# Mutating a nanobody against a Paracoccaceae succinate dehydrogenase

The target is a succinate dehydrogenase from Paracoccaceae, and the binder is a nanobody (VHH).

Target sequence: MRPLLFMAAVSLTAACTTNPDFADSLARESAKSVVSGIIATRFPGLQVAPVTDCVIDNATSSEIILIARGALTGPTAETTSTVVEIAGRPDTIRCIAQTGPSVLTG

Starting nanobody: EVQLLESGGGLVQAGDSLRLSCAASGRTDSILAMGWFRQAPGKEREFVAAIFLSSGKTYYADSVKGRFTISRDNAKNTVYLQMNSLKPEDTAIYYCAAYTVIGAVASPSYNDADYWGQGTQVTVSS

Predicted structure:
């Protein structure tokens, strides 16, 4: 008889995070300030806001956490290289290109 | 570095409304979101509502959805909790909370805000 394997343990894991969308939004907002600073410093001719949004939208959750840590410690070489790598992804470049007039006039 | 000052608590009857306020001072430019938690006697502190200061995106616990509304006034660095159709089960100490970059990175559980107010008592009698 194995009734104890089916039960409550699964239910308890469902309550680990009260607001998963809130948690993701908080992490992405934290990373946004770091990315904006890097874009403004490394690419001074670009409109910072739309490029930042494209980088954030094309970053994985683990990359977002790594970038957000740069707000605590200051951006490191790893922070900067991660942002630049994401910015170079085809989907990120496509995102930036779709905002082209805004980025170009910036 | 961030100070949170709550106001608006009190004793009301079931069905009444109350509006809580939380004013933030100090290094408020570091705040990403503000919210409310509550703690009833003998219970754990539970999330009530939160709002992102830049976007205005809001979040609510299921138990208050449709009855409570969180809002912000960024010019005053203040968030409000409008509590309508109050029930005796809403009786608790209500705590204002602020989330900064430190909390977003350092804690996997976003139930732990970086700054907390002292709390304001809300009592709803039958």
């Amino acid at each position: 008889m194995r009734p104890l394997l089916f039960m409550a343990a699964v239910s308890l894991t469902a309550a680990c995070t009260t607001n998963p969308d809130f948690a993701d939004s908080l992490a992405r907002e934290s990373a946004k300030s770091v990315v904006s600073g890097i874009i403004a410093t490394r690419f001074p001719g670009l409109q910072v806001a739309p490029v930042t949004d494209c980088v954030i939208d094309n970053a994985t959750s683990s990359e977002i956490i790594l970038i957000a840590r740069g707000a605590l410690t200051g951006p490191t070489a790893e922070t900067t290289s991660t942002v630049v790598e994401i910015a170079g992804r085809p989907d990120t470049i496509r995102c930036i290109a779709q905002t082209g007039p805004s980025v170009l006039t910036g | 570095e961030v100070q949170l000052l709550e106001s608006g608590g009190g004793l009301v009857q079931a069905g009444d409304s109350l509006r809580l306020s939380c004013a933030a001072s100090g290094r408020t430019d570091s705040i990403l979101a503000m919210g409310w938690f509550r703690q009833a006697p003998g219970k754990e502190r539970e999330f009530v509502a939160a709002i992102f200061l830049s976007s205005g995106k809001t979040y609510y616990a299921d138990s208050v959805k449709g009855r409570f509304t969180i809002s912000r006034d960024n010019a005053k660095n203040t968030v409000y909790l409008q509590m309508n159709s109050l029930k005796p089960e809403d009786t608790a100490i209500y705590y204002c909370a602020a989330y900064t970059v430190i909390g977003a990175v350092a804690s996997p559980s976003y139930n732990d805000a970086d700054y907390w107010g002292q709390g304001t008592q809300v009592t709803v009698s039958s």

The site on the target comprises a loop from C16 to N19, a helical stretch from D21 to S30 that includes the hydrophobic F22 and L26, and a second helical patch formed by I65, A68, R69, A71 and L72. Residues are numbered sequentially along each chain, without an antibody numbering scheme.

All structures and outcomes here are computed predictions, and none has been confirmed by experiment. Each candidate is made from, and compared with, the working design, meaning the best one so far.

## 1. Y99K

Y99K, in CDR3, reduces predicted binding. The starting tyrosine rests against target F22 and L26, whereas the lysine candidate cannot be placed on the target with confidence. A flexible, charged side chain is probably a poor substitute for an aromatic ring on this hydrophobic surface. The working design keeps Y99.

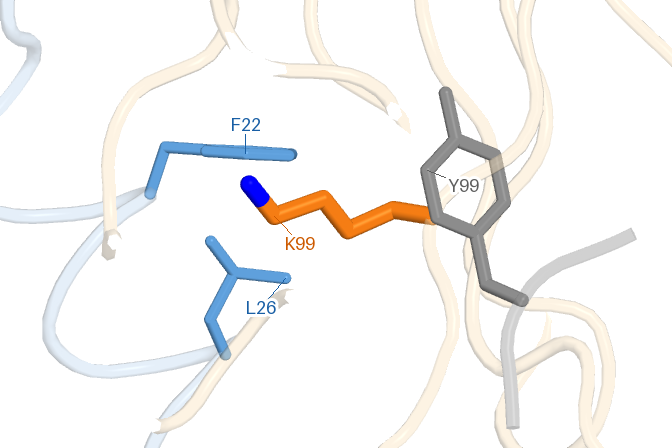
Y99K beside target F22 and L26, with the old side chain in gray, the new one in orange and target residues in blue. Here and below, any dashes link polar atoms that lie close in one sampled model; the text follows the consensus of the predictions, so the two can differ.

## 2. L32S

With L32S in CDR1, the nanobody is predicted to bind more weakly. Leucine lies against target L26 and S30, and no reliable pose emerges with serine. The small, polar side chain may offer too little carbon surface to cover this part of the helix. The mutation is dropped.

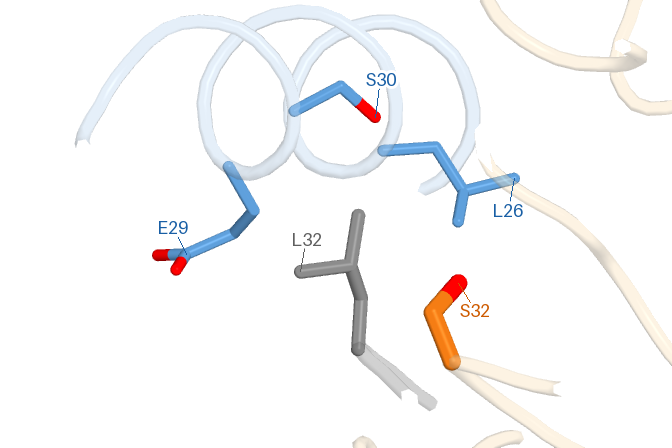
L32S with target L26, E29 and S30.

## 3. Y59A

Predicted binding is reduced by Y59A in CDR2. The tyrosine packs against target D21 and F22 and hydrogen-bonds to S25. Alanine has neither ring nor hydroxyl, and its binding mode is uncertain. Either loss could matter, since this mutation removes both together. Y59 stays.

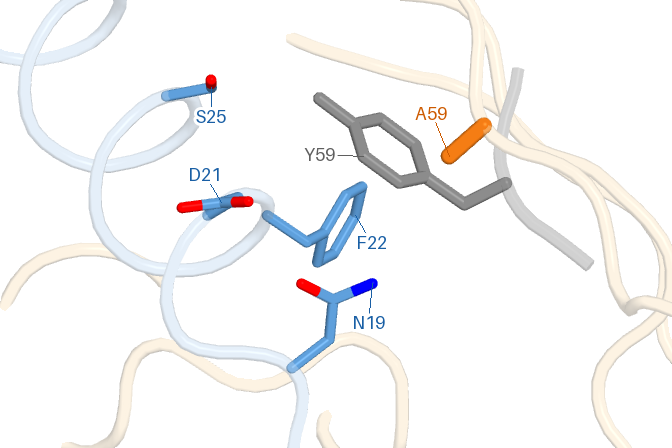
Y59A with target N19, D21, F22 and S25.

## 4. Y110E

Y110E, in CDR3, leaves predicted binding essentially unchanged. Tyrosine touches target A23, while glutamate lies against T17, T18, N19 and F22, hydrogen-bonding to the T18 side chain and the backbone of T18 and N19. Binder framework residue F47 also gains contact with target F22.

The new bonds may only repay the cost of taking a charged group out of water. The starting sequence remains the working design.

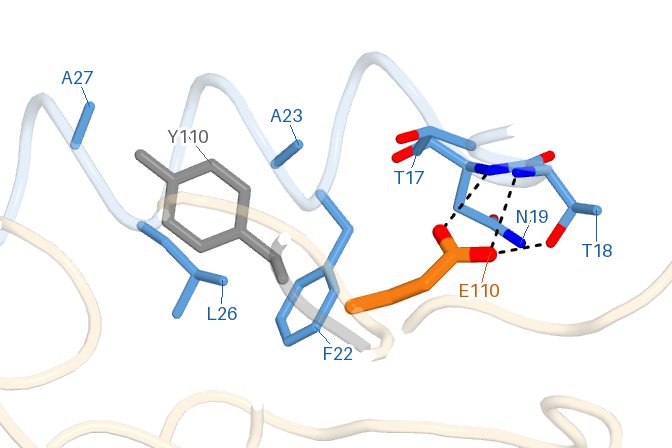
Y110E among target T17, T18, N19, F22, A23, L26 and A27.

## 5. L32R

The CDR1 candidate L32R is predicted to bind about as tightly as the working design. Leucine's packing against target L26 and S30 gives way to glancing contact with E29 and S33, and binder Y110 picks up target N19. Arginine's long carbon stem may preserve some of the bulk that serine lacks, though the contacts do not settle this. It is not adopted.

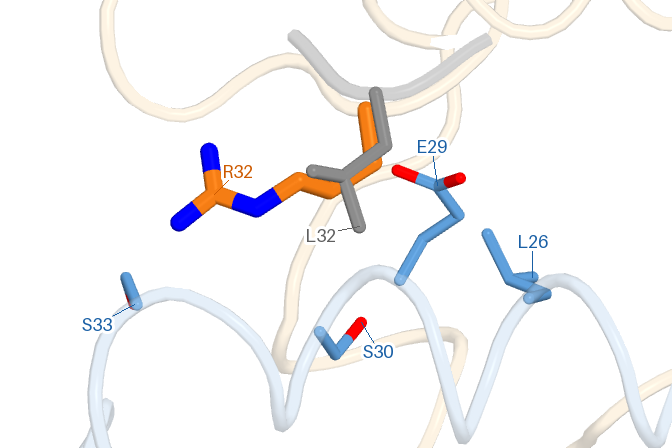
L32R with target L26, E29, S30 and S33.

## 6. F52I

F52I, in CDR2, improves predicted binding. Isoleucine meets the same target residues as phenylalanine: F22, S25, L26 and E29. The pose shifts, however. Binder S54 now hydrogen-bonds to target E29, and binder Y110 forms a hydrogen bond to target N19 and a backbone-to-backbone one with T17. Packing is lost between binder V105 and target R69, and between Y110 and target A23.

The smaller side chain plausibly lets CDR2 settle better against the helix while keeping its hydrophobic cover. F52I enters the working design.

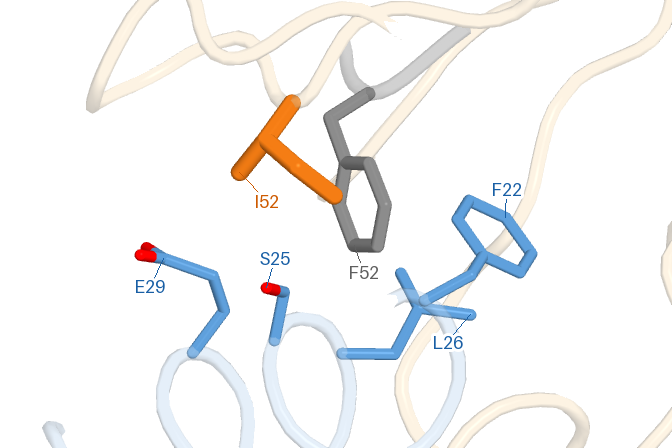
F52I with target F22, S25, L26 and E29.

## 7. Y99I

Predicted binding is greatly reduced with Y99I in CDR3. The tyrosine covers target F22 and L26, and the isoleucine candidate yields no trustworthy arrangement of the complex. Taken with the lysine result, this suggests that hydrophobicity alone is insufficient and that the ring's reach or flat shape matters. Y99 is retained.

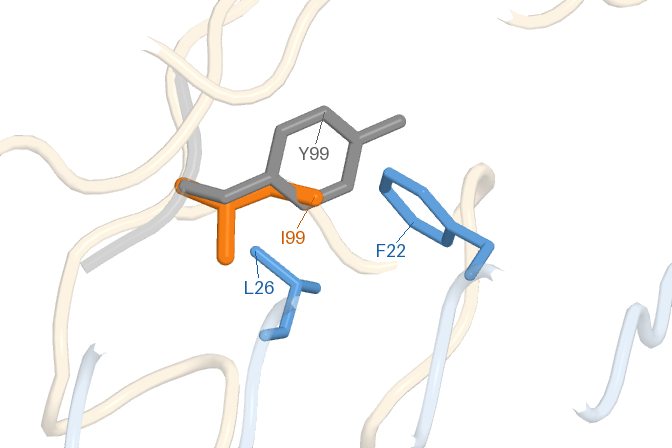
Y99I laid onto the earlier design's pose, with target F22 and L26.

## 8. Y110S

Y110S makes no appreciable difference to predicted binding. In the working design, this CDR3 tyrosine lies against target T17, N19 and F22, with hydrogen bonds to N19 and the T17 backbone. Serine merely grazes target A23, while binder F47 gains contact with target N19 and binder Y59 with target S25. Those gains may offset the loss of the ring. The mutation is not carried forward.

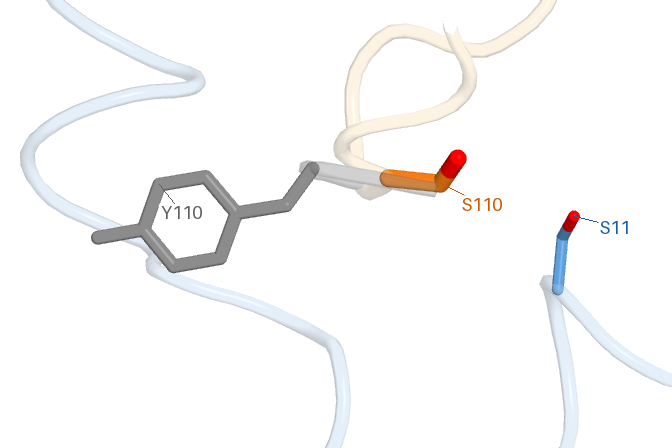
Y110S with the old binder laid onto the new pose and target S11 drawn.

## 9. K57S

Predicted binding holds steady with K57S in CDR2. Lysine forms a salt bridge with target D21, and serine has no lasting target contact. In the shifted pose, binder F47, Y59 and V101 gain packing against target N19, S25 and A71, respectively. Binder Y110 loses its contacts with target N19 and its backbone bond to T17.

The salt bridge appears dispensable, perhaps because water competes for it or the new packing compensates. The working design keeps K57.

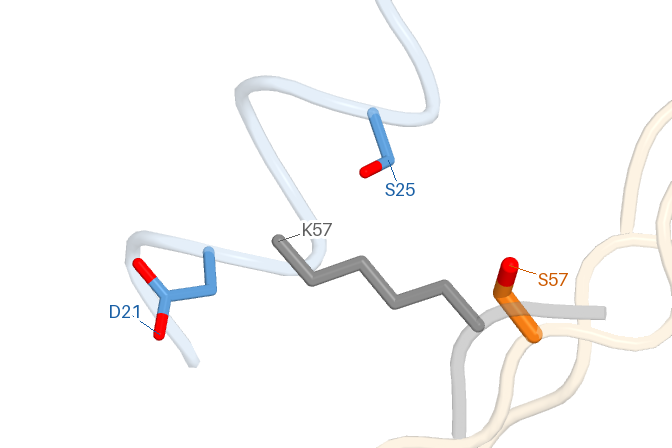
K57S with target D21 and S25.

## 10. Y110V

The CDR3 candidate Y110V is predicted to bind more weakly. Valine touches target T18, F22 and A23, but the tyrosine's hydrogen bonds to T17 and N19 are gone. Binder F47 gains contact with target F22, and binder V105 with target R69.

Serine loses the same bonds without penalty, so their loss is an incomplete explanation. Valine's branching next to the backbone may suit this loop poorly. Y110 stays.

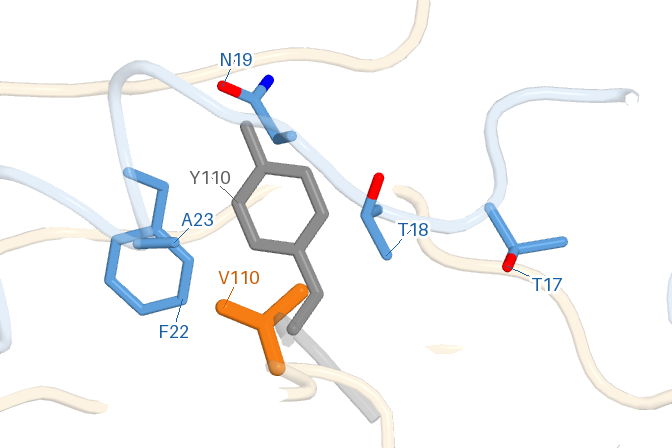
Y110V with the old binder laid onto the new pose, showing target T17, T18, N19, F22 and A23.

## 11. L32I

With L32I in CDR1, the nanobody is predicted to bind much more tightly. Leucine in the working design contacts target E29 and S30, whereas isoleucine contacts L26 and E29. The pose moves, bringing binder F47, Y59 and Y110 against target N19, S25 and A23, respectively. Y110 gives up its contacts with target N19 and its backbone bond to T17.

The side chains are isomers, so shape is the likely cause. Isoleucine seems to present hydrophobic surface to target L26 in a way that also suits the rest of the interface. L32I joins F52I in the working design.

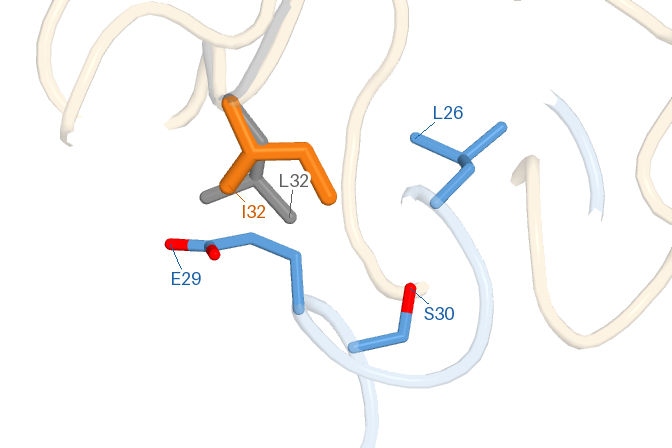
L32I with the old binder laid onto the new pose, showing target L26, E29 and S30.

## 12. Y110E

On the L32I/F52I background, Y110E reduces predicted binding. The CDR3 tyrosine now lies along target A23, L26 and A27. Glutamate instead touches target T17 and F22 and hydrogen-bonds to T17, T18 and the backbone of T18 and N19. The pose shifts, and binder P108 meets target A27.

The same mutation is neutral in candidate 4. It probably costs more here because the ring has a fuller hydrophobic contact to lose. The tyrosine is kept.

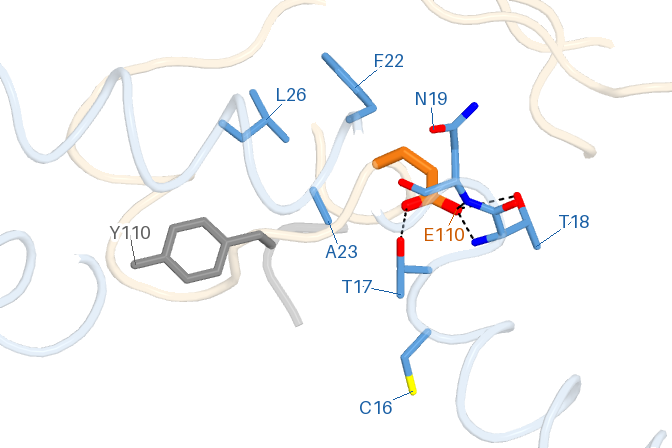
Y110E with the old binder laid onto the new pose, showing target C16, T17, T18, N19, F22, A23 and L26.

## 13. Y99M

Y99M, in CDR3, sharply reduces predicted binding. Methionine still reaches target F22 and L26, as tyrosine does. Elsewhere, binder Y59 trades packing against target S25 for N19, and binder Y110 loses target A27.

Touching the same residues does not guarantee the same fit. Lysine, isoleucine and methionine all lack tyrosine's broad, rigid ring, which is plausibly what this surface favors. Y99 remains.

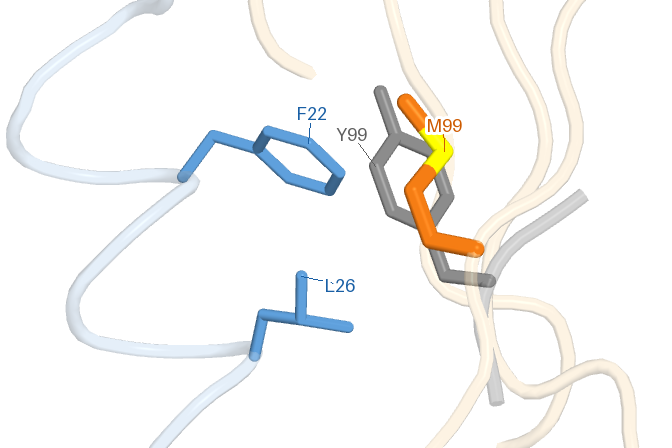
Y99M with target F22 and L26.

## 14. A106F

The CDR3 candidate A106F is predicted to bind far more weakly. Alanine has no persistent contact with the target, while phenylalanine reaches target L72. The nanobody repositions, and binder Y110 loses contact with target L26. Making room for the ring may disturb packing that is worth more than the added contact. The mutation is discarded.

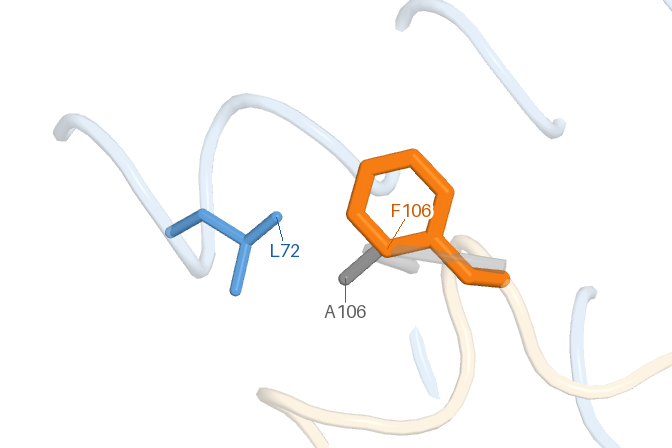
A106F with target L72.

## 15. V105I

Predicted binding is strongly reduced by V105I in CDR3. Valine sits against target A68, R69 and L72, and isoleucine keeps these and adds I65. The pose changes, though, and its neighbors swap partners. Binder V101 moves from target S30 to L72, while binder I102 leaves L72 for A27 and forms a hydrogen bond from its backbone to S30. Binder A104 loses target L26.

A single extra carbon appears enough to unsettle the fit of the loop. V105 is retained.

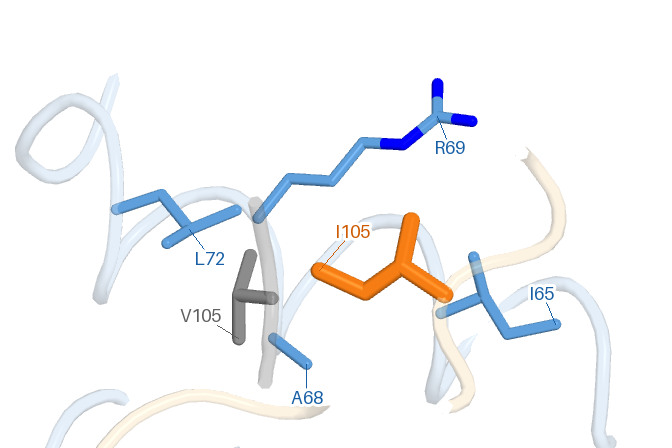
V105I with the old binder laid onto the new pose, showing target I65, A68, R69 and L72.

## 16. I102K

I102K, in CDR3, gives a large reduction in predicted binding. Both side chains contact target L72, but the pose shifts. Binder Y110 leaves target A23, L26 and A27 to lie against T17 and hydrogen-bond to the backbone of T17 and T18. A charge beside hydrophobic L72 is probably unfavorable, and the lost helix packing may add to the cost. I102 stays.

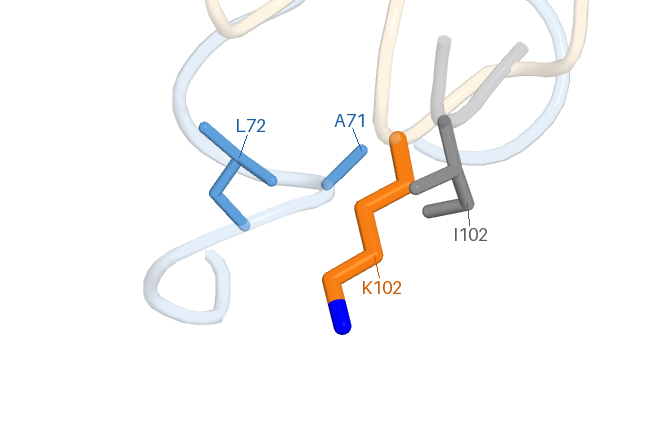
I102K with target A71 and L72.

## 17. D112N

With D112N in CDR3, the nanobody is predicted to bind much more weakly. Neither aspartate nor asparagine holds a stable contact with the target, yet the pose moves and binder Y110 loses target A27. The contacts do not explain so large an effect, although the aspartate's charge might help maintain the shape of CDR3. D112 is kept.

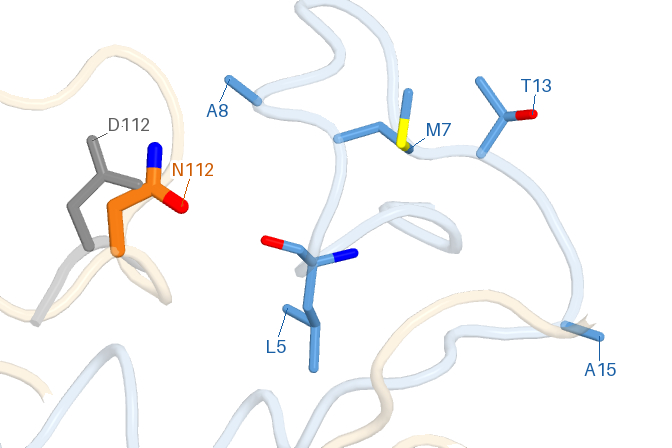
D112N with target L5, M7, A8, T13 and A15.

## The resulting design

The best design overall is candidate 11, which carries L32I/F52I. It is predicted to bind much more tightly than the starting nanobody, and its interface is modelled with moderate confidence.

Final nanobody: EVQLLESGGGLVQAGDSLRLSCAASGRTDSIIAMGWFRQAPGKEREFVAAIILSSGKTYYADSVKGRFTISRDNAKNTVYLQMNSLKPEDTAIYYCAAYTVIGAVASPSYNDADYWGQGTQVTVSS

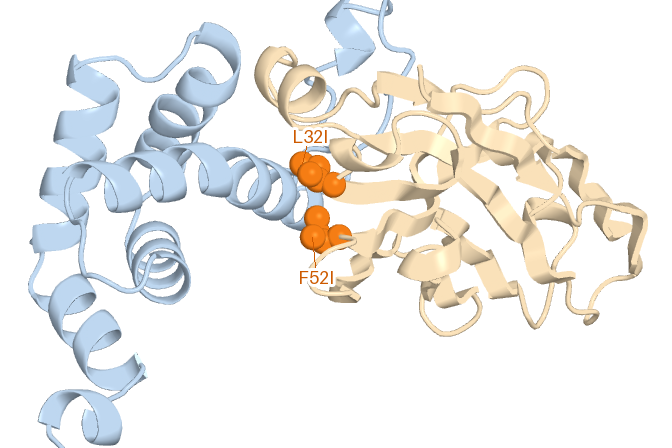
The whole final complex, with the target in pale blue, the binder in pale orange and the L32I/F52I side chains as orange spheres.

## What this target wants from a binder

The predictions favor closely fitted hydrophobic cover over target F22 and L26. Isoleucine is preferred to phenylalanine at binder position 52 and, with I52 in place, to leucine at position 32. Tyrosine is favored at binder position 99 over every replacement tried, and over alanine at position 59, where it combines packing with a hydrogen bond to target S25. Around this core, binder S54 hydrogen-bonds to target E29 and the backbone of binder Y60 to target N19, though neither position is tested directly.

In CDR3, the predictions favor hydrophobic I102 against target L72, compact V105 against target A68, R69 and L72, a small residue at 106 and aspartate at 112. Binder position 110 tolerates glutamate or serine in earlier designs, but tyrosine is preferred to glutamate once it lies along target A23, L26 and A27.

The binder changes to avoid, by these predictions, are removing the ring at 59 or 99, serine at 32, lysine at 102, added bulk at 105 or 106, valine at 110 and asparagine at 112. Extra contacts or hydrogen bonds are not enough on their own: the predicted gains come from reshaping hydrophobic side chains that already face the helix bearing target F22 and L26.